Side-chain replacements in an antibody Fv modelled against 4a-hydroxytetrahydrobiopterin dehydratase

A helical lysine, approached by both antibody variable domains, distinguishes this site on 4a-hydroxytetrahydrobiopterin dehydratase from Sporocytophaga myxococcoides. All structures are computed, and every judgement of binding rests on a prediction of the interface, not a measurement.

Target: MWQEKENRLEQTFTFKNFSEAFAFMARVALLAEKMDHHPDWSNSWNKVQIQLTTHSAGNRITEKDRKLAEAIDRLIN

Starting Fv: VH: QVQLQQPGAELVKPGASVKLSCKASGYTFTDYFMHWVKQRPGRGLEWIGRINPKKGKTKYNEKFKSKATLTVDKPSSTAYMQLSSLTSEDSAVYYCAREDPILLLAFDYWGQGTTVTVSS VL: QAVVTQESALTTSPGETVTLTCRSSTGALILFGFVNWVQEKPDHLFTGLIGGTSNRVPGVPARFSGSLIGNKAALTITGAQTEDEAIYFCALENIVTIVFGGGTKLTVL

Predicted starting complex, target first:
Amino acid sequence: MWQEKENRLEQTFTFKNFSEAFAFMARVALLAEKMDHHPDWSNSWNKVQIQLTTHSAGNRITEKDRKLAEAIDRLIN
Amino acid sequence: QVQLQQPGAELVKPGASVKLSCKASGYTFTDYFMHWVKQRPGRGLEWIGRINPKKGKTKYNEKFKSKATLTVDKPSSTAYMQLSSLTSEDSAVYYCAREDPILLLAFDYWGQGTTVTVSS
Amino acid sequence: QAVVTQESALTTSPGETVTLTCRSSTGALILFGFVNWVQEKPDHLFTGLIGGTSNRVPGVPARFSGSLIGNKAALTITGAQTEDEAIYFCALENIVTIVFGGGTKLTVL
């Protein structure tokens, strides 16, 4: 579930192991590049933390963030 | 309800250019990507490229970068592909196909295709 | 570039379950991208079946499903019907490009 904090959409994803976390990140990278909208994110072992905001709109949440978040959710479900 | 309308045929001469159209209806044109695909008999399908109509950003198969140019006209909800310097190798059926990037549904709906014949 | 391989032809019977496969010469692409499935019926009638490896296009019958089996992508038709006789293409999508397989001709007898 994405949470809205300080003008960002945030979510942490947890996987069985690093390989699955990295495969997820590769798919997110594909979506981000295709949609021309990229996350601030980090990975530590089996966890991927993702933050979405629109820098060109003054670092606030826009439809670009919401659409990318929805596409990312589609990867898990 | 979703429809992608393409002309049935184009007859063109070698060395010329042709601009193929794909008129979309039944959905919000700028919310979906448009792909172009080439089919020659016995040679399967080749992906040419895609365009995001919102800002016109394109991605091409490297093989087609010097051959094809993808554009859109937002007011008419129409995608275009121009093929330049036509040769017999360009004789094929060309399809437009939609993608829903949010639901991850690439190639969900297709046009009927335009048959391009390049003849001397 | 990766070569995407599909069975050239398969034969099944009505009511049977059939699985079509799609393999990349660089197996990693399946895990790091998407596999899309498309059906071609006579007179160049193309329809999308599966996108994003396992997401069914709305309106596509529930007997069609997409999955990964080992290092291959699979399109499974559970309870094949005579109208499923068609050519099925997979398209392997990664961050760089999209490559179609050669297509599988499915005969339903």

Numbering is sequential along each chain, and antibody residues are marked VH or VL. Initially, target Lys34 forms salt bridges with VH Glu99 and VL Glu93. The CDR-L1 backbone hydrogen-bonds to target Arg27, and CDR-H3 lies against target Leu31, Arg74 and Leu75. Each variant is built on and compared with the baseline, the best design so far.

With VL Phe32Leu and VL Glu93Asn, the modelled interface deteriorates sharply. The leucine in CDR-L1 still covers target Phe22, Ala23 and Ala26. In CDR-L3, the glutamate rests on target Leu30 and pairs with target Lys34, whereas the neutral asparagine only grazes them. The lost charge pair is the likelier cause, although neither replacement is tested alone.

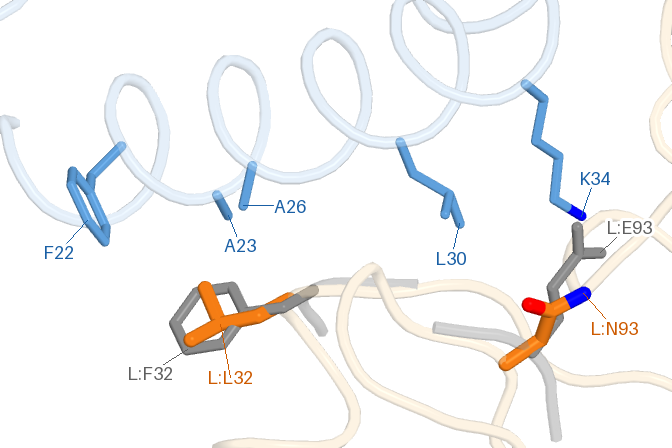
VL Phe32Leu and VL Glu93Asn, with old side chains gray and new ones orange, beside target Phe22, Ala23, Ala26, Leu30 and Lys34 in blue. These views use one predicted model apiece and draw its polar contacts as dashes; the text follows the consensus of the predictions, so the two can differ.

VH Lys54Glu together with VL Ser54Lys improves the modelled interface. The CDR-H2 replacement removes a positive charge near target Lys67, though the glutamate finds no stable partner. In CDR-L2, lysine hydrogen-bonds to the backbone of target Asn77, where serine makes no lasting contact. Reduced repulsion and the added bond may each help, and both replacements enter the baseline.

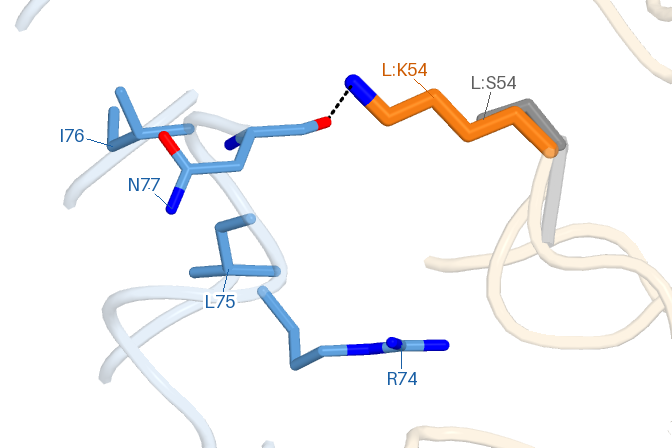
VL Ser54Lys beside target Arg74, Leu75, Ile76 and Asn77.

Combining VH Leu104Ile with VL Ile95Leu leaves the modelled interface essentially unchanged. Either isomer at VH 104 sits against target Leu31, Arg74 and Leu75, while VL Leu95 keeps target Leu30 and Glu33 but loses Ala29. A salt bridge from VH Asp31 to target Lys67, seen in the starting design, reappears. The variant is not retained.

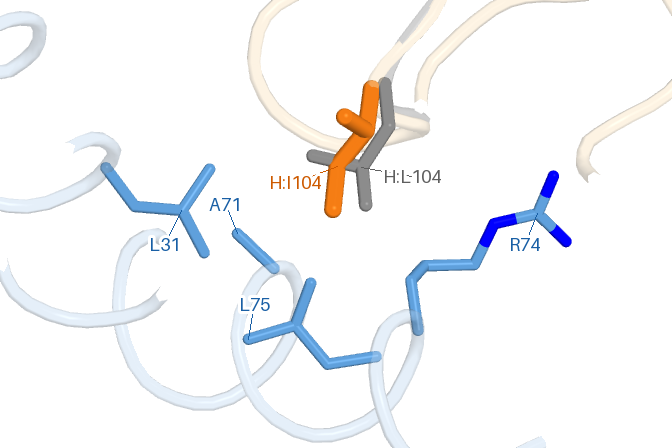
VH Leu104Ile beside target Leu31, Ala71, Arg74 and Leu75.

In the variant carrying VL Leu31Asp and VL Phe32Ile, the modelled interface holds level. The aspartate preserves the backbone hydrogen bond to target Arg27 and adds contact with target Ala23. The isoleucine stays on target Ala23 and Ala26 but lacks the ring's reach to Phe22. The baseline stands.

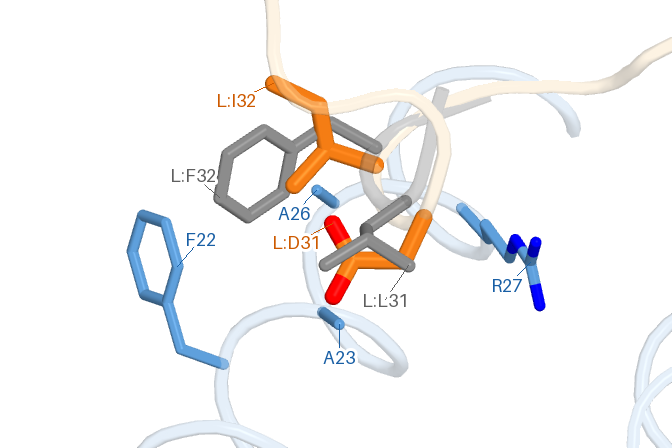
VL Leu31Asp and VL Phe32Ile beside target Phe22, Ala23, Ala26 and Arg27.

When VH Phe33Ile accompanies VH Leu104Ile, the modelled interface improves. In CDR-H1, the phenyl ring lies against target Lys34, which the smaller isoleucine only brushes. VH Asn52 gains a hydrogen bond to that lysine's backbone, and VH Asp31 again pairs with target Lys67. Because VH Leu104Ile keeps the same contacts and also occurs in a neutral variant, reduced bulk at VH 33 is the more plausible contributor, perhaps letting neighbouring residues settle. Both replacements are carried forward.

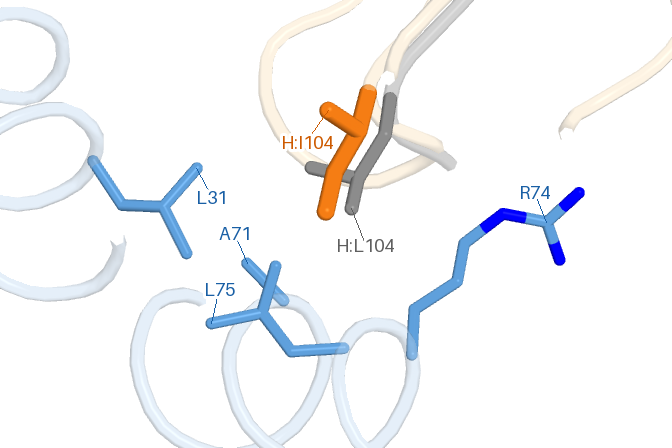
VH Leu104Ile with target Leu31, Ala71, Arg74 and Leu75.

VH Glu99Asp and VH Ile102Val, each shortening a CDR-H3 side chain by one carbon, improve the modelled interface. The aspartate retains the packing and salt bridge with target Lys34, and the valine keeps target Lys67 and Glu70 while releasing Met35. Elsewhere, VH Ile33 and VH Arg50 close against target Lys34, and VH Glu54 forms a salt bridge with target Lys64. The shorter side chains may allow VH to seat more closely. Both join the baseline.

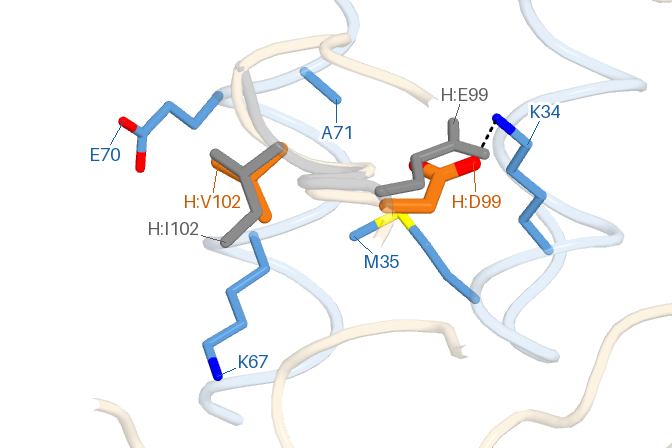
VH Glu99Asp and VH Ile102Val beside target Lys34, Met35, Lys67, Glu70 and Ala71.

With VH Pro101Lys and VL Phe34Tyr, the modelled interface deteriorates. Lysine, like proline, contacts target Lys34 and Met35. Tyrosine keeps the ring's contacts with target Arg27, Leu30, Leu31 and Leu75 and adds a hydrogen bond to the arginine's backbone. VH Arg50 leaves target Lys34, but the contacts offer no clear explanation. Losing proline's rigidity or placing positive charge beside the target lysine could be responsible.

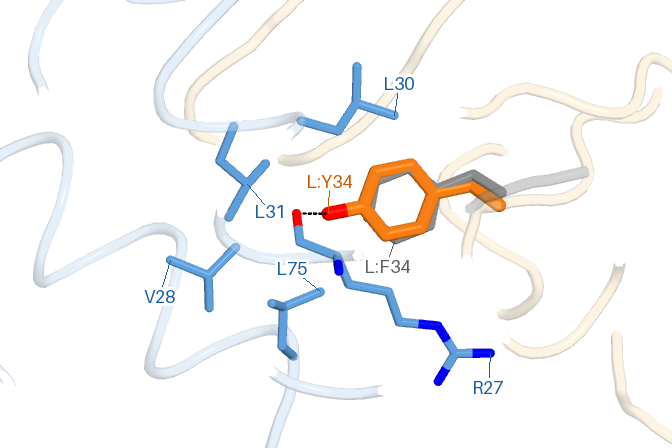
VL Phe34Tyr beside target Arg27, Val28, Leu30, Leu31 and Leu75.

Pairing VH Asp99Pro with VL Thr53Ile makes the modelled interface deteriorate severely. Proline has no stable target contact, so the aspartate's salt bridge with target Lys34 disappears. VH Arg50 and VH Asn52 also disengage from that lysine, and VH Asp31 from target Lys67. Either residue at VL 53 only skims target Arg27, which points to the missing carboxylate, possibly compounded by proline distorting the loop.

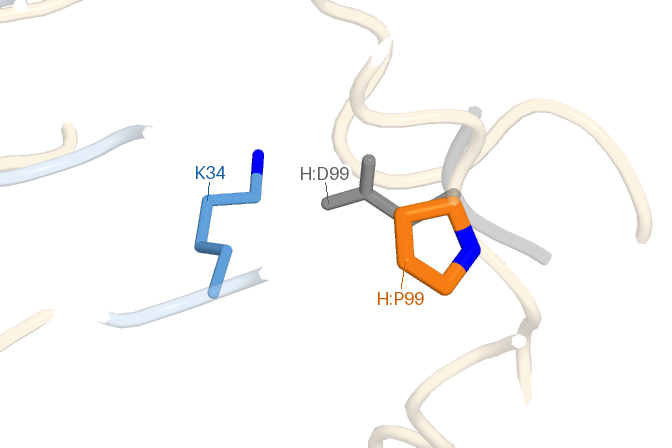
VH Asp99Pro beside target Lys34.

VH Ile33Leu and VL Leu31Gln have little net effect on the modelled interface. Leucine takes over the isoleucine's contact with target Lys34, although VH Arg50 loses its own. Glutamine maintains the bond to target Arg27, as expected for an interaction made through the backbone. Neither replacement is kept.

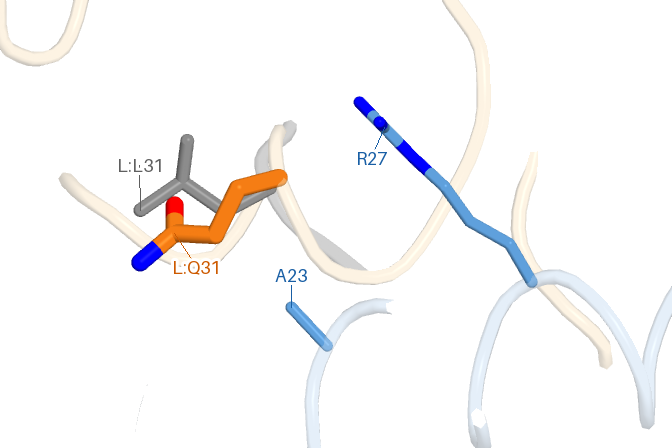
VL Leu31Gln beside target Ala23 and Arg27.

After VH Asn52Leu and VL Thr53Asn, the modelled interface remains comparable to the baseline, which is retained. Leucine exchanges a hydrogen bond to the backbone of target Lys34 for packing against that residue, and VL 53 remains at the fringe of target Arg27. VH Val102 gains a backbone hydrogen bond to target Arg74, while losses include the salt bridge between VH Glu54 and target Lys64. These shifts may cancel.

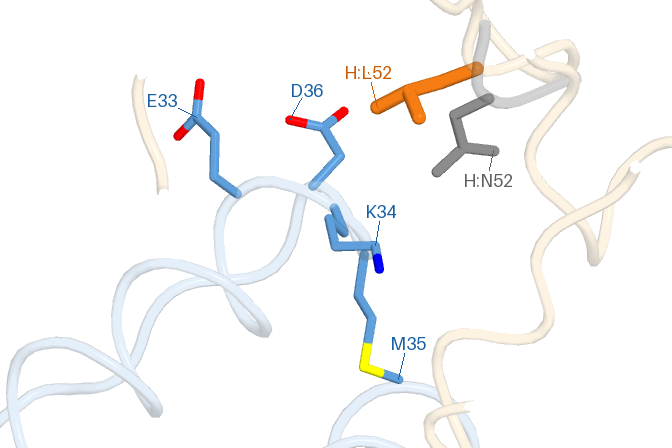
VH Asn52Leu beside target Glu33, Lys34, Met35 and Asp36.

For VH Leu103Glu with VL Phe32Val, the modelled interface neither improves nor deteriorates appreciably. The leucine's packing and backbone hydrogen bond with target Arg74 give way to a salt bridge, but the new carboxylate also lies near target Glu70, where repulsion may offset the attraction. Valine retains only target Ala26 from the ring's footprint. The baseline is unchanged.

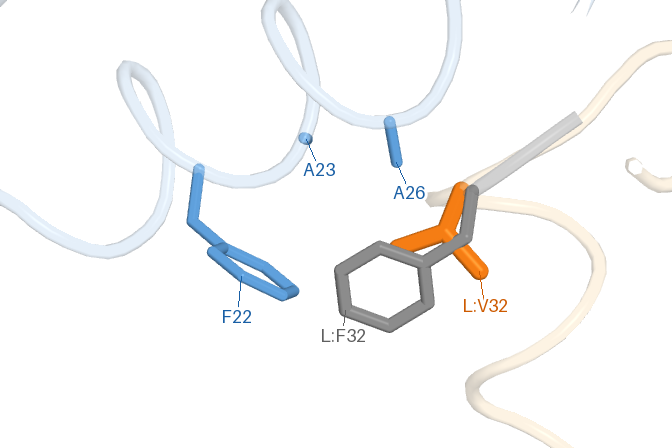
VL Phe32Val beside target Phe22, Ala23 and Ala26.

On introducing VH Val102Leu and VL Glu93Phe, the modelled interface deteriorates greatly. Leucine keeps target Lys67, loses Glu70 and makes a backbone hydrogen bond to target Arg74 as VH Leu103 loses its own. Phenylalanine cannot form the glutamate's salt bridge with target Lys34 and scarcely reaches target Leu30. Large losses now accompany both a polar and an aromatic replacement at VL 93, suggesting that the negative charge is what matters.

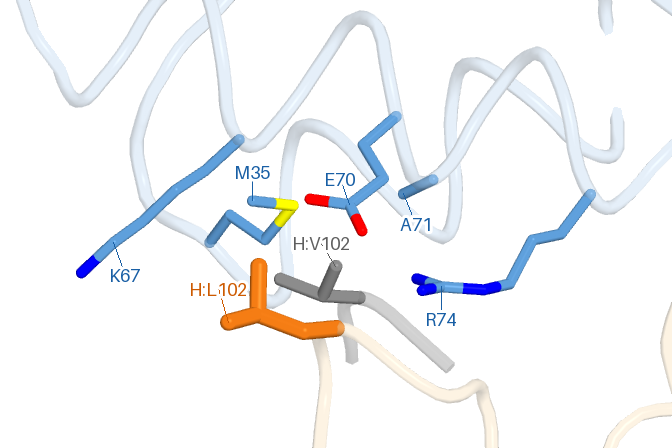
VH Val102Leu beside target Met35, Lys67, Glu70, Ala71 and Arg74.

VH Ile104Asp plus VL Lys54Ser causes the modelled interface to deteriorate. Isoleucine nestles against target Leu31, Arg74 and Leu75, whereas aspartate makes only glancing contact and forms no salt bridge with the arginine. Serine forfeits the hydrogen bond to the backbone of target Asn77. A carboxylate probably suits this largely nonpolar patch poorly, but the two effects cannot be separated.

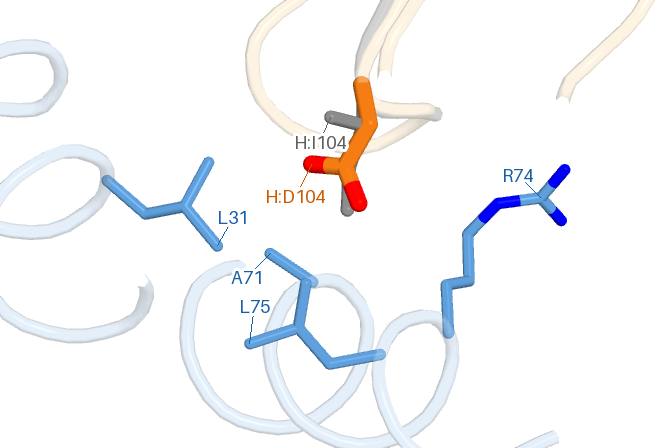
VH Ile104Asp beside target Leu31, Ala71, Arg74 and Leu75.

With VH Arg50Trp and VL Phe34Val, the modelled interface stays much as it is. Tryptophan extends the arginine's contact with target Lys34 to Glu33, while valine keeps target Arg27 but gives up Leu30, Leu31 and Leu75. VH Lys57 and VL Lys54 gain hydrogen bonds to the target backbone at Glu33 and Arg74, respectively. These gains may compensate for the lost phenyl ring, and the variant is set aside.

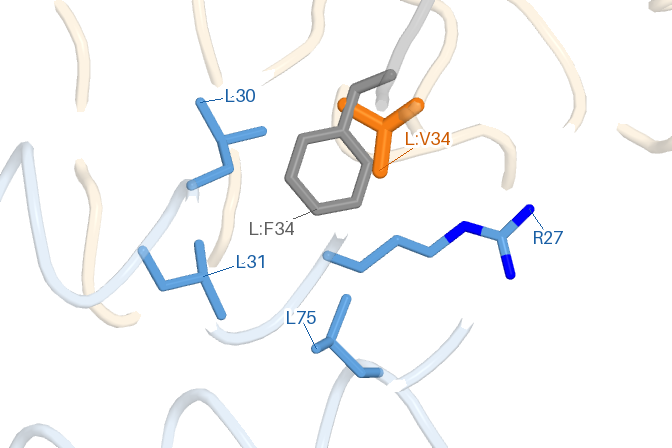
VL Phe34Val beside target Arg27, Leu30, Leu31 and Leu75.

VL Leu31Lys and VL Phe32Val yield a modelled interface on a par with the baseline, and neither is adopted. Lysine preserves the backbone bond to target Arg27, and valine touches target Ala23 and Ala26 without reaching Phe22. VH Leu103 loses its backbone bond to target Arg74, at no evident net cost.

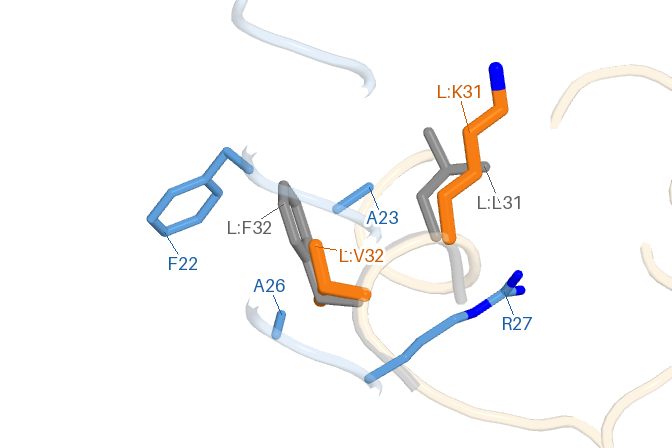
VL Leu31Lys and VL Phe32Val beside target Phe22, Ala23, Ala26 and Arg27.

The best design overall carries Phe33Ile, Lys54Glu, Glu99Asp, Ile102Val and Leu104Ile in VH, and Ser54Lys in VL. Its modelled interface improves greatly on the starting one and is predicted with confidence.

Final Fv: VH: QVQLQQPGAELVKPGASVKLSCKASGYTFTDYIMHWVKQRPGRGLEWIGRINPEKGKTKYNEKFKSKATLTVDKPSSTAYMQLSSLTSEDSAVYYCARDDPVLILAFDYWGQGTTVTVSS VL: QAVVTQESALTTSPGETVTLTCRSSTGALILFGFVNWVQEKPDHLFTGLIGGTKNRVPGVPARFSGSLIGNKAALTITGAQTEDEAIYFCALENIVTIVFGGGTKLTVL

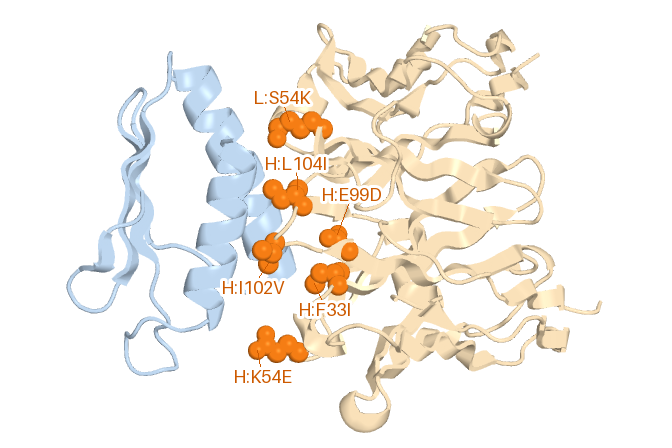
The final complex, with the target pale blue, the Fv pale orange and side chains that differ from the start as orange spheres.

The predictions chiefly favor acidic side chains around target Lys34, supplied by VH Asp99 and VL Glu93. Every large deterioration involves losing one of them, although always alongside another replacement. They also favor leucine or isoleucine at VH 104 against target Leu31 and Leu75, and compact aliphatic residues at VH 33 and VH 102. At the periphery, the preferred design sets VH Asp31 and VH Glu54 opposite target Lys67 and Lys64, and extends VL Lys54 to the backbone of target Asn77.

CDR-L1 holds target Arg27 through its backbone, and the models tolerate varied side chains at VL 31 and smaller hydrophobic ones at VL 32. They disfavor removing the acids around target Lys34 and, less conclusively, placing aspartate at VH 104 or combining lysine at VH 101 with tyrosine at VL 34.